# Nanobody design against a GIY-YIG domain-containing protein

Target, a GIY-YIG domain-containing protein from Alphaproteobacteria: MKTTIEKTSDLPNLPGAYALVMDLLAPLALPNGERLAPGLYVYAGSARGPGGIRARCGRHVKSAKSVRWHIDRLTNAAGVRAVAAFPDGTECAIADHLIADHGAETPVPGFGSSDCRHCLSHLLKLPAAFDVTGAADLIATACGGSESVIWRCPPTPG

Starting nanobody, numbered sequentially along the chain: QVQLVESGGGSVQAGGSLRLSCAASGVTGSIYQMGWFRQAPGKQREFVAAIATGSGNTYYADSVKGRFTITRDNAKNTMYLQMDSLKPEDTAVYYCNALIRVSPGRTDLYWGQGTQVTVSS

Computed backbone of the complex, before any changes:
């Protein structure tokens, strides 16, 4: 079941997994000497602490954060264009599905996967054929889970 | 049972070259990505280079760009790392890895045993 929400405050206040869709328009340098090329990226993460998915993803969507996690450099640079949340999911399942079935690559092996023996990276680059809408829709269906909650960044009020 | 075997390590003077190989055997599913990591004594393991097998895209750590070249021979399931203009800072155990399909929608990550590279000043 897929539920589309209008505000990040409506994301589940539950533990689970999430995916961040980010459209990087310019090259980005990372702390380990890695450089990200422009492109469409997905970060697969988990939220098990207080406030669950809602709190974690709410922070990711904020602009210009003090850098606390490696992913913050990317979310600050690109902005989060969509969030897919899976209260009954895992970040490894998200990464596996995108790599195995949808052509995702791992340009920064080891990114976000230090606690994971299974995954090479939780930061994924999608093929050039995807756009933000297609990526969000793909993640919502590709993980095949019982429930998903989707938020898309609204257009800037004019 | 998937096995990855590195070869080509050794000792070389600064400015020299080495070519590492990583041969994959026992692979029954698709290989999605192969790569190299290295670990110097007392340091964390760090990424060196990777190649995505479908697209042919290559990825490099900044510290090795322009000096190292990763390639793959699809016919032999073998990946190579050409290391030129070697520096003492490149001294490490080099590990290859591969991300391989184990079932629909599922991957697994396999590592080799490592090969020593020593660069003398």
């Amino acid at each position: 079941m897929k539920t589309t929400i209008e505000k990040t405050s409506d994301l589940p206040n539950l533990p689970g997994a999430y995916a961040l869709v980010m459209d990087l328009l310019a090259p980005l340098a990372l702390p380990n000497g890695e450089r990200l090329a422009p492109g469409l990226y997905v970060y697969a993460g988990s939220a098990r602490g207080p406030g669950g998915i809602r709190a974690r993803c709410g922070r990711h969507v904020k602009s210009a954060k003090s850098v606390r996690w490696h992913i913050d450099r990317l979310t600050n640079a690109a902005g989060v264009r969509a969030v897919a949340a899976f209260p009954d999911g895992t970040e490894c399942a998200i990464a596996d599905h995108l790599i195995a079935d949808h052509g995702a690559e791992t340009p920064v092996p080891g990114f976000g996967s230090s606690d994971c023996r299974h995954c090479l990276s939780h930061l994924l680059k999608l093929p050039a054929a995807f756009d933000v809408t297609g990526a969000a829709d793909l993640i919502a269906t590709a993980c095949g889970g019982s429930e998903s909650v989707i938020w898309r960044c609204p257009p800037t009020p004019g | 049972q998937v096995q990855l075997v590195e070869s080509g390590g050794g000792s070389v003077q600064a400015g020299g070259s080495l070519r590492l190989s990583c041969a994959a055997s026992g692979v029954t599913g698709s290989i999605y990505q192969m790569g190299w990591f290295r670990q110097a004594p007392g340091k964390q393991r760090e990424f060196v280079a990777a190649i995505a097998t479908g697209s042919g895209n290559t990825y490099y750590a900044d510290s090795v760009k322009g000096r190292f070249t990763i390639t793959r021979d699809n016919a032999k399931n073998t990946m190579y790392l050409q290391m030129d203009s070697l520096k003492p800072e490149d001294t490490a155990v080099y590990y290859c890895n591969a991300l391989i399909r184990v079932s629909p929608g599922r991957t697994d990550l396999y590592w080799g045993q490592g090969t020593q590279v020593t660069v003398s000043s």

Every structure and effect described here comes from computer prediction, not measurement.

## CDR2 and CDR3 contacts

Q: The starting binder is the baseline. Its Y59 (CDR2) hydrogen-bonds to target E105 and rests on P107, while its L99 (CDR3) touches target I99. Where does a candidate with Y59V and L99V land?

A: Far below the baseline in predicted binding, with no reliable placement. Both side chains shorten and the tyrosine hydroxyl disappears, so either substitution could be responsible.

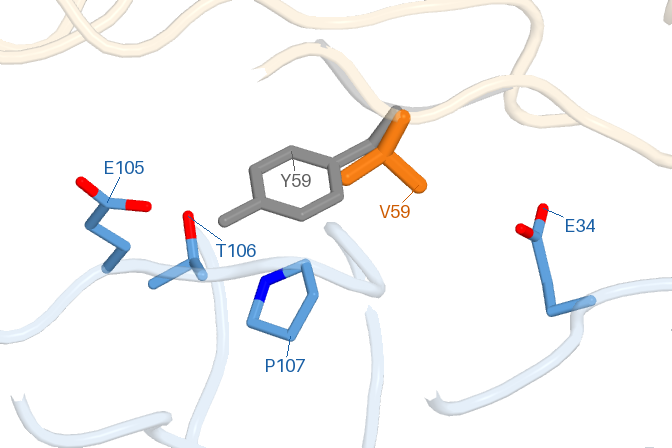
Y59V overlaid on the baseline pose near target E105 and P107, with the old side chain gray, the new one orange and target residues blue. Each close-up shows one of several predicted models, with close polar atoms joined by dashes; the text follows the consensus of the predictions, so the two can differ.

Q: Binder L99 touches target I99. In CDR3, T107 hydrogen-bonds to target D96 and H118 and lies against I99 and A100. Would ordering L99M with T107R give me a better binder?

A: No, a predicted worse one, without a dependable pose. Arginine may be too long for threonine's niche, though methionine could also contribute.

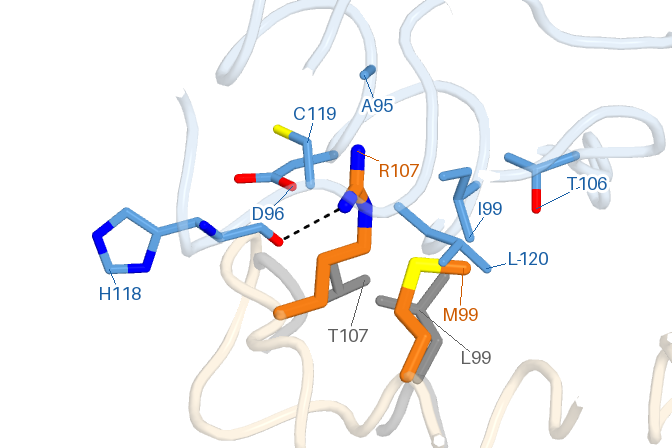
T107R and L99M near target D96, I99 and H118.

Q: In CDR3, G105 grazes target D96, H97, A100 and D101, and L109 leans on target L120. Is G105D with L109S a gain or a loss?

A: Seemingly a large loss, with the modelled binding mode unresolved. Aspartate might repel the nearby target acids, and serine gives up a nonpolar surface.

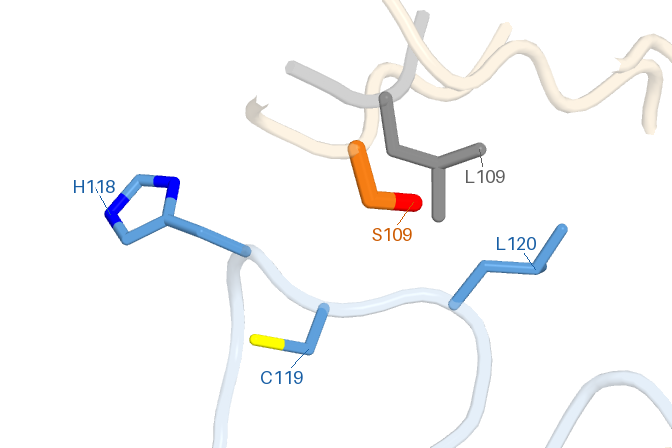
L109S near target H118, C119 and L120.

Q: Binder Y59 meets target E105 and P107, while D108 (CDR3) only brushes target H118. What verdict would you give Y59G with D108T?

A: Very unfavourable; predicted binding drops steeply and no clear pose emerges. Losing the whole tyrosine side chain is a plausible cause, but it is not tested alone.

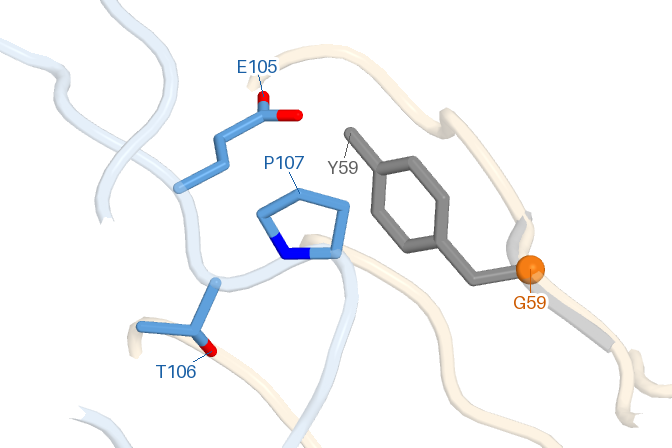
Y59G overlaid on the baseline pose near target E105 and P107.

Q: Binder A52 (CDR2) sits against target E105, and L109 against target L120. Where does A52R with L109F land?

A: Far lower in the prediction, with uncertain docking. Arginine would complement the glutamate's charge, but either enlarged side chain may lack room.

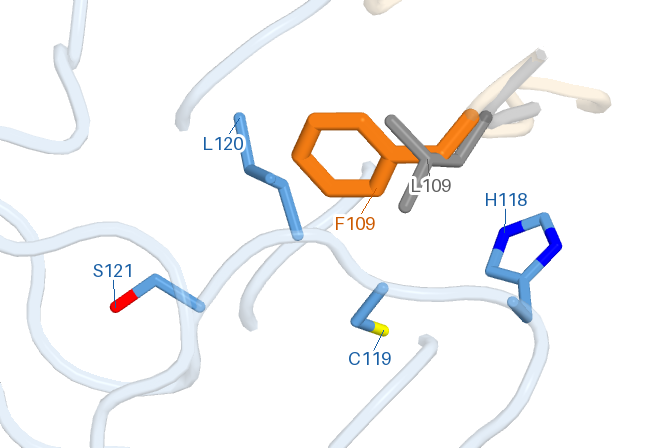
L109F overlaid on the baseline pose near target H118 and L120.

## The CDR3 rim and the polar contacts

Q: Binder D108 makes only glancing contact with target H118. Would ordering D108E improve on the baseline?

A: No, it is predicted to be equivalent, and the baseline stays. Glutamate keeps the charge and likewise skims H118, suggesting that a little extra length is tolerated here.

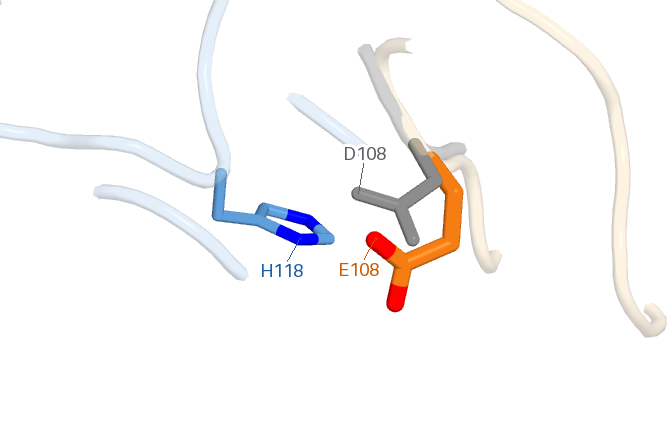
D108E beside target H118.

Q: Binder A52 and Y59 both contact target E105, and Y59 also covers P107. Is A52D with Y59V a gain or a loss?

A: Seemingly a heavy loss, and the model finds no convincing pose. The pair puts a negative charge beside E105 while removing a hydrogen-bond donor, and either could hurt.

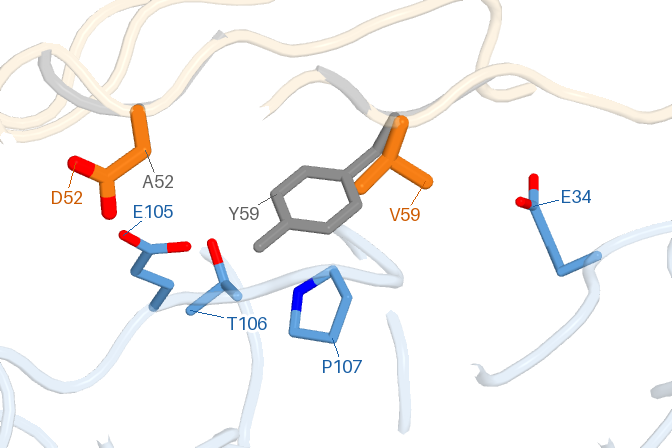
Y59V and A52D overlaid on the baseline pose near target E105 and P107.

Q: Binder Q33 (CDR1) hydrogen-bonds to target T106, including its backbone. Binder T107 contacts target D96, I99, A100 and H118. What is your verdict on Q33L with T107Y?

A: Strongly unfavourable as computed, with no trustworthy placement. Leucine cannot make glutamine's side-chain hydrogen bonds, and tyrosine may crowd the target helix.

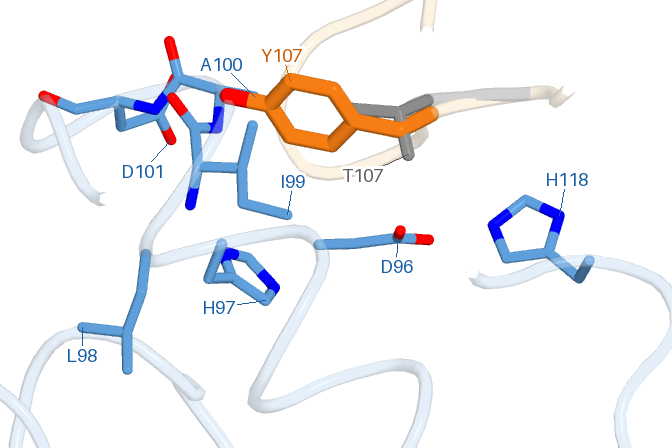
T107Y overlaid on the baseline pose near target D96, I99, A100 and H118.

Q: Binder N57 (CDR2) hydrogen-bonds to target E105, and N97, at the base of CDR3, lightly touches target L120. Where does N57S with N97G land?

A: Far below the baseline in predicted binding, with no settled pose. Serine may fall short of E105, or glycine may loosen the loop.

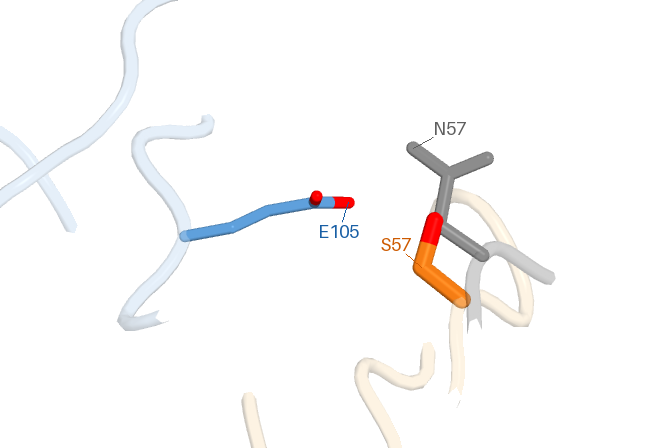
N57S near target E105.

Q: Binder R106 (CDR3) just reaches target D96 and A100. Would ordering R106H give me a better binder?

A: No, a worse one is predicted, and its placement is uncertain. This substitution comes alone, so even a faint contact position can matter. Arginine's reach and positive charge probably suit D96 better than a short, mostly neutral histidine.

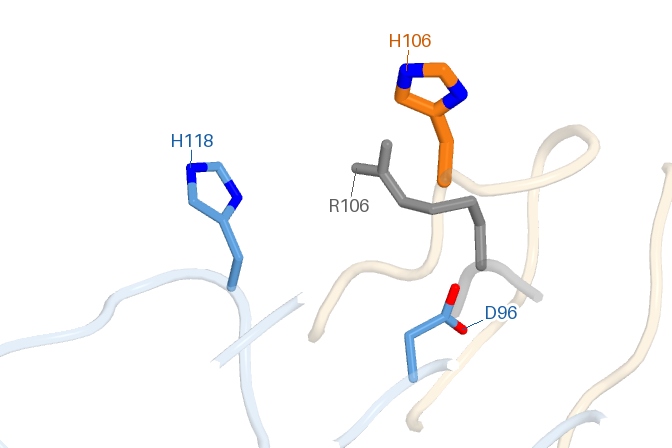
R106H near target D96 and H118.

Q: Binder N97 brushes target L120, and G105 skirts the target helix from D96 to D101. Is N97S with G105F a gain or a loss?

A: Seemingly a large loss, with no firm modelled pose. The loop may need glycine's small size or flexibility, although N97S could share the blame.

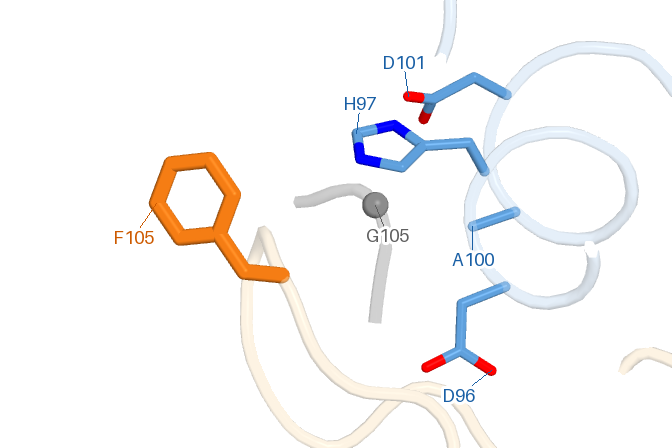
G105F overlaid on the baseline pose near target D96, H97, A100 and D101.

## The CDR1 and CDR2 loops

Q: Neither binder G29 (CDR1) nor G54 (CDR2) touches the target consistently. What verdict would you give G29F with G54R?

A: Favourable; predicted binding goes up, and this candidate becomes the baseline. R54 hydrogen-bonds to the backbone of target I99, while F29 makes no lasting contact. Binder D62 gains a salt bridge with target R35, and binder Y32 loses its hydrogen bond to the backbone of target A100. Arginine plausibly reaches free carbonyls at the helix end, but an indirect contribution from F29 remains possible.

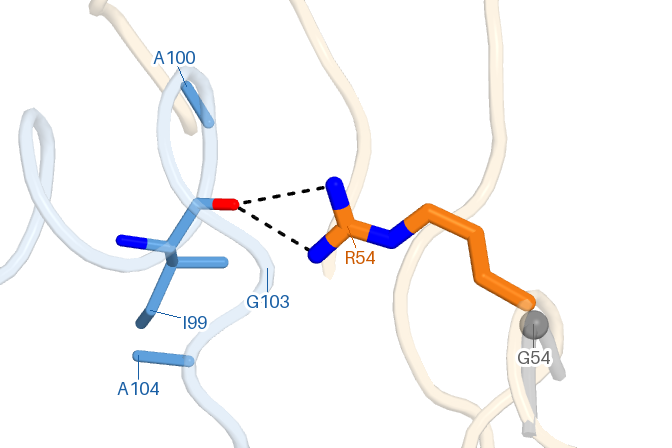
G54R near target I99, A100, G103 and A104.

Q: Binder S55 (CDR2) hydrogen-bonds to target E105. Where does S55N land relative to the new baseline?

A: Far below it in the prediction, with no reliable pose. Asparagine can also donate hydrogen bonds, so serine's compact shape is probably what suits this spot.

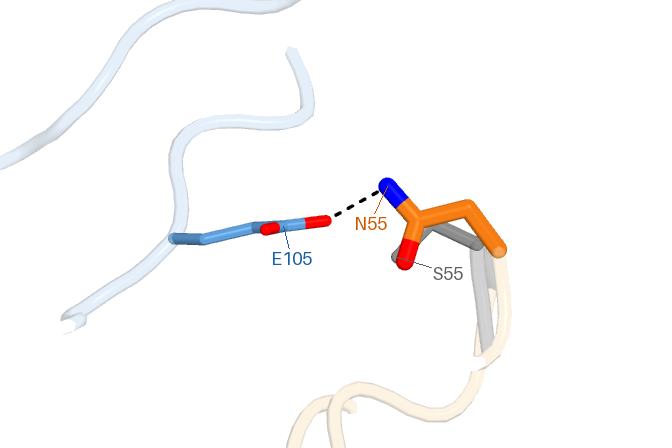
S55N beside target E105.

## CDR3 and its surroundings

Q: Binder L99 lies against target I99. Would ordering L99I give me a better binder?

A: Yes, a predicted better one, which becomes the baseline. The isoleucine rests on target L120. Binder Y32 regains its hydrogen bond to target A100, binder T107 picks up packing on target I99 and A100, and binder Q33 loses contact with target L120. Moving the side-chain branch while keeping leucine's size may improve the fit of this nonpolar patch.

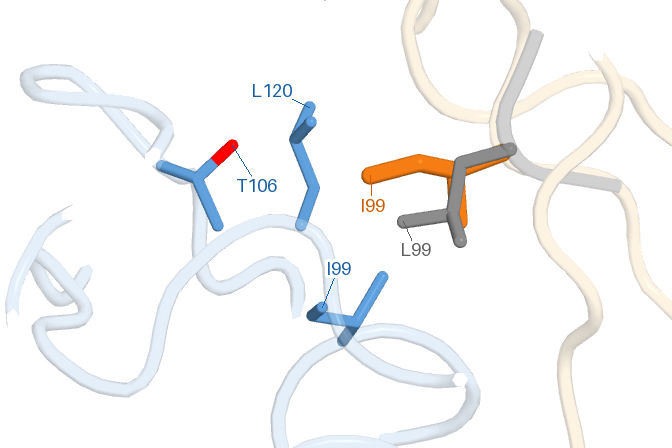
L99I near target I99, T106 and L120.

Q: Binder S30 (CDR1) and R101 (CDR3) have no regular target partners. Is S30P with R101G a gain or a loss?

A: Seemingly a gain in predicted binding, and both substitutions join the baseline. Neither new residue holds a target contact, and binder Y32's hydrogen bond and T107's packing with target A100 both disappear. The contacts do not explain the gain; altered loop shape is one possibility.

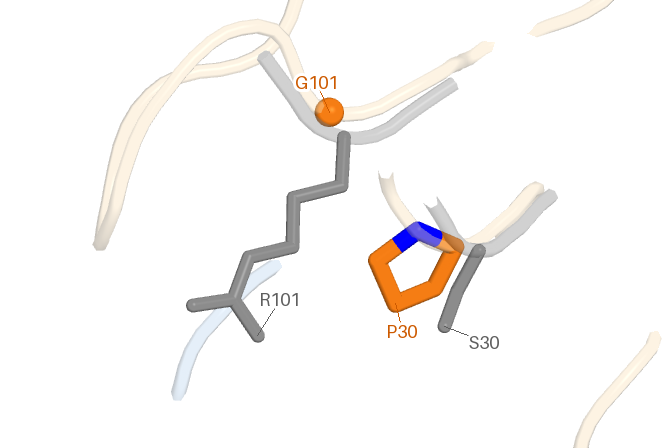
S30P and R101G, with no target residue near enough to draw.

Q: Binder S55 hydrogen-bonds to target E105, and L109 leans on target L120. What is your verdict on S55N with L109I?

A: Very unfavourable; predicted binding falls sharply, so the baseline stands. Yet N55 keeps the E105 hydrogen bond, I109 touches target H118, C119 and L120, and binder N57 gains packing on E105. These contacts do not account for the drop. S55N is the likelier cause, since it also fares badly alone.

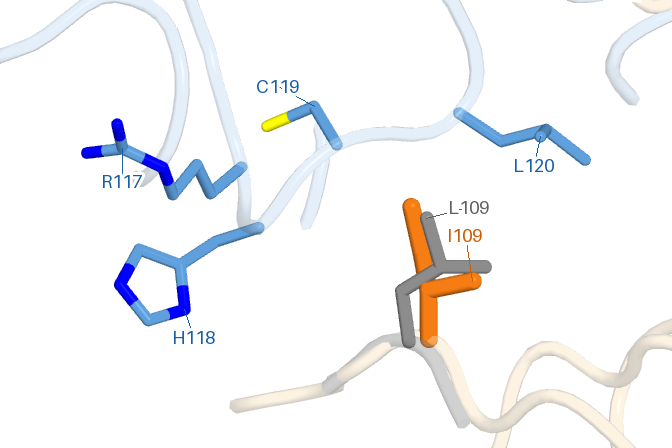
L109I near target H118, C119 and L120.

## What this target wants

The best design carries G29F, S30P, G54R, L99I and R101G. It has a confidently modelled interface and is predicted to bind far better than the start.

Its sequence is: QVQLVESGGGSVQAGGSLRLSCAASGVTFPIYQMGWFRQAPGKQREFVAAIATRSGNTYYADSVKGRFTITRDNAKNTMYLQMDSLKPEDTAVYYCNAIIGVSPGRTDLYWGQGTQVTVSS

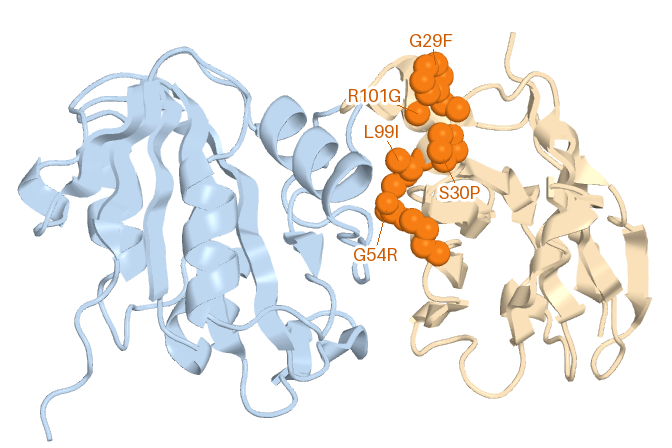
The final complex, with the target pale blue, the binder pale orange and side chains that differ from the start as orange spheres.

The predictions favor hydrogen-bond donors around target E105: binder S55, N57 and Y59, with a small A52 alongside. Binder Q33 supplies polar contacts to target T106. Along the target helix, they favor a long donor at binder 54, where arginine reaches the I99 and A100 backbone, and an aromatic Y32 against those same residues. In the final model, binder R106 forms a salt bridge with target D96, compact T107 hydrogen-bonds to it, and binder D108 hydrogen-bonds to target H118.

The favored nonpolar surface has isoleucine at binder 99 against target I99 and L120, with binder L109 and framework F37 also on L120. Framework F37 and F47 cover target P109. Away from the contacts, F29, P30 and G101 belong to favored pairs, though their individual roles are unknown.

The clearest substitutions to avoid are S55N and R106H, each predicted to weaken binding alone. The evidence against shrinking Y59, enlarging A52, G105 or T107, and replacing Q33, N57, N97 or L109 comes only from paired substitutions, so it is less certain.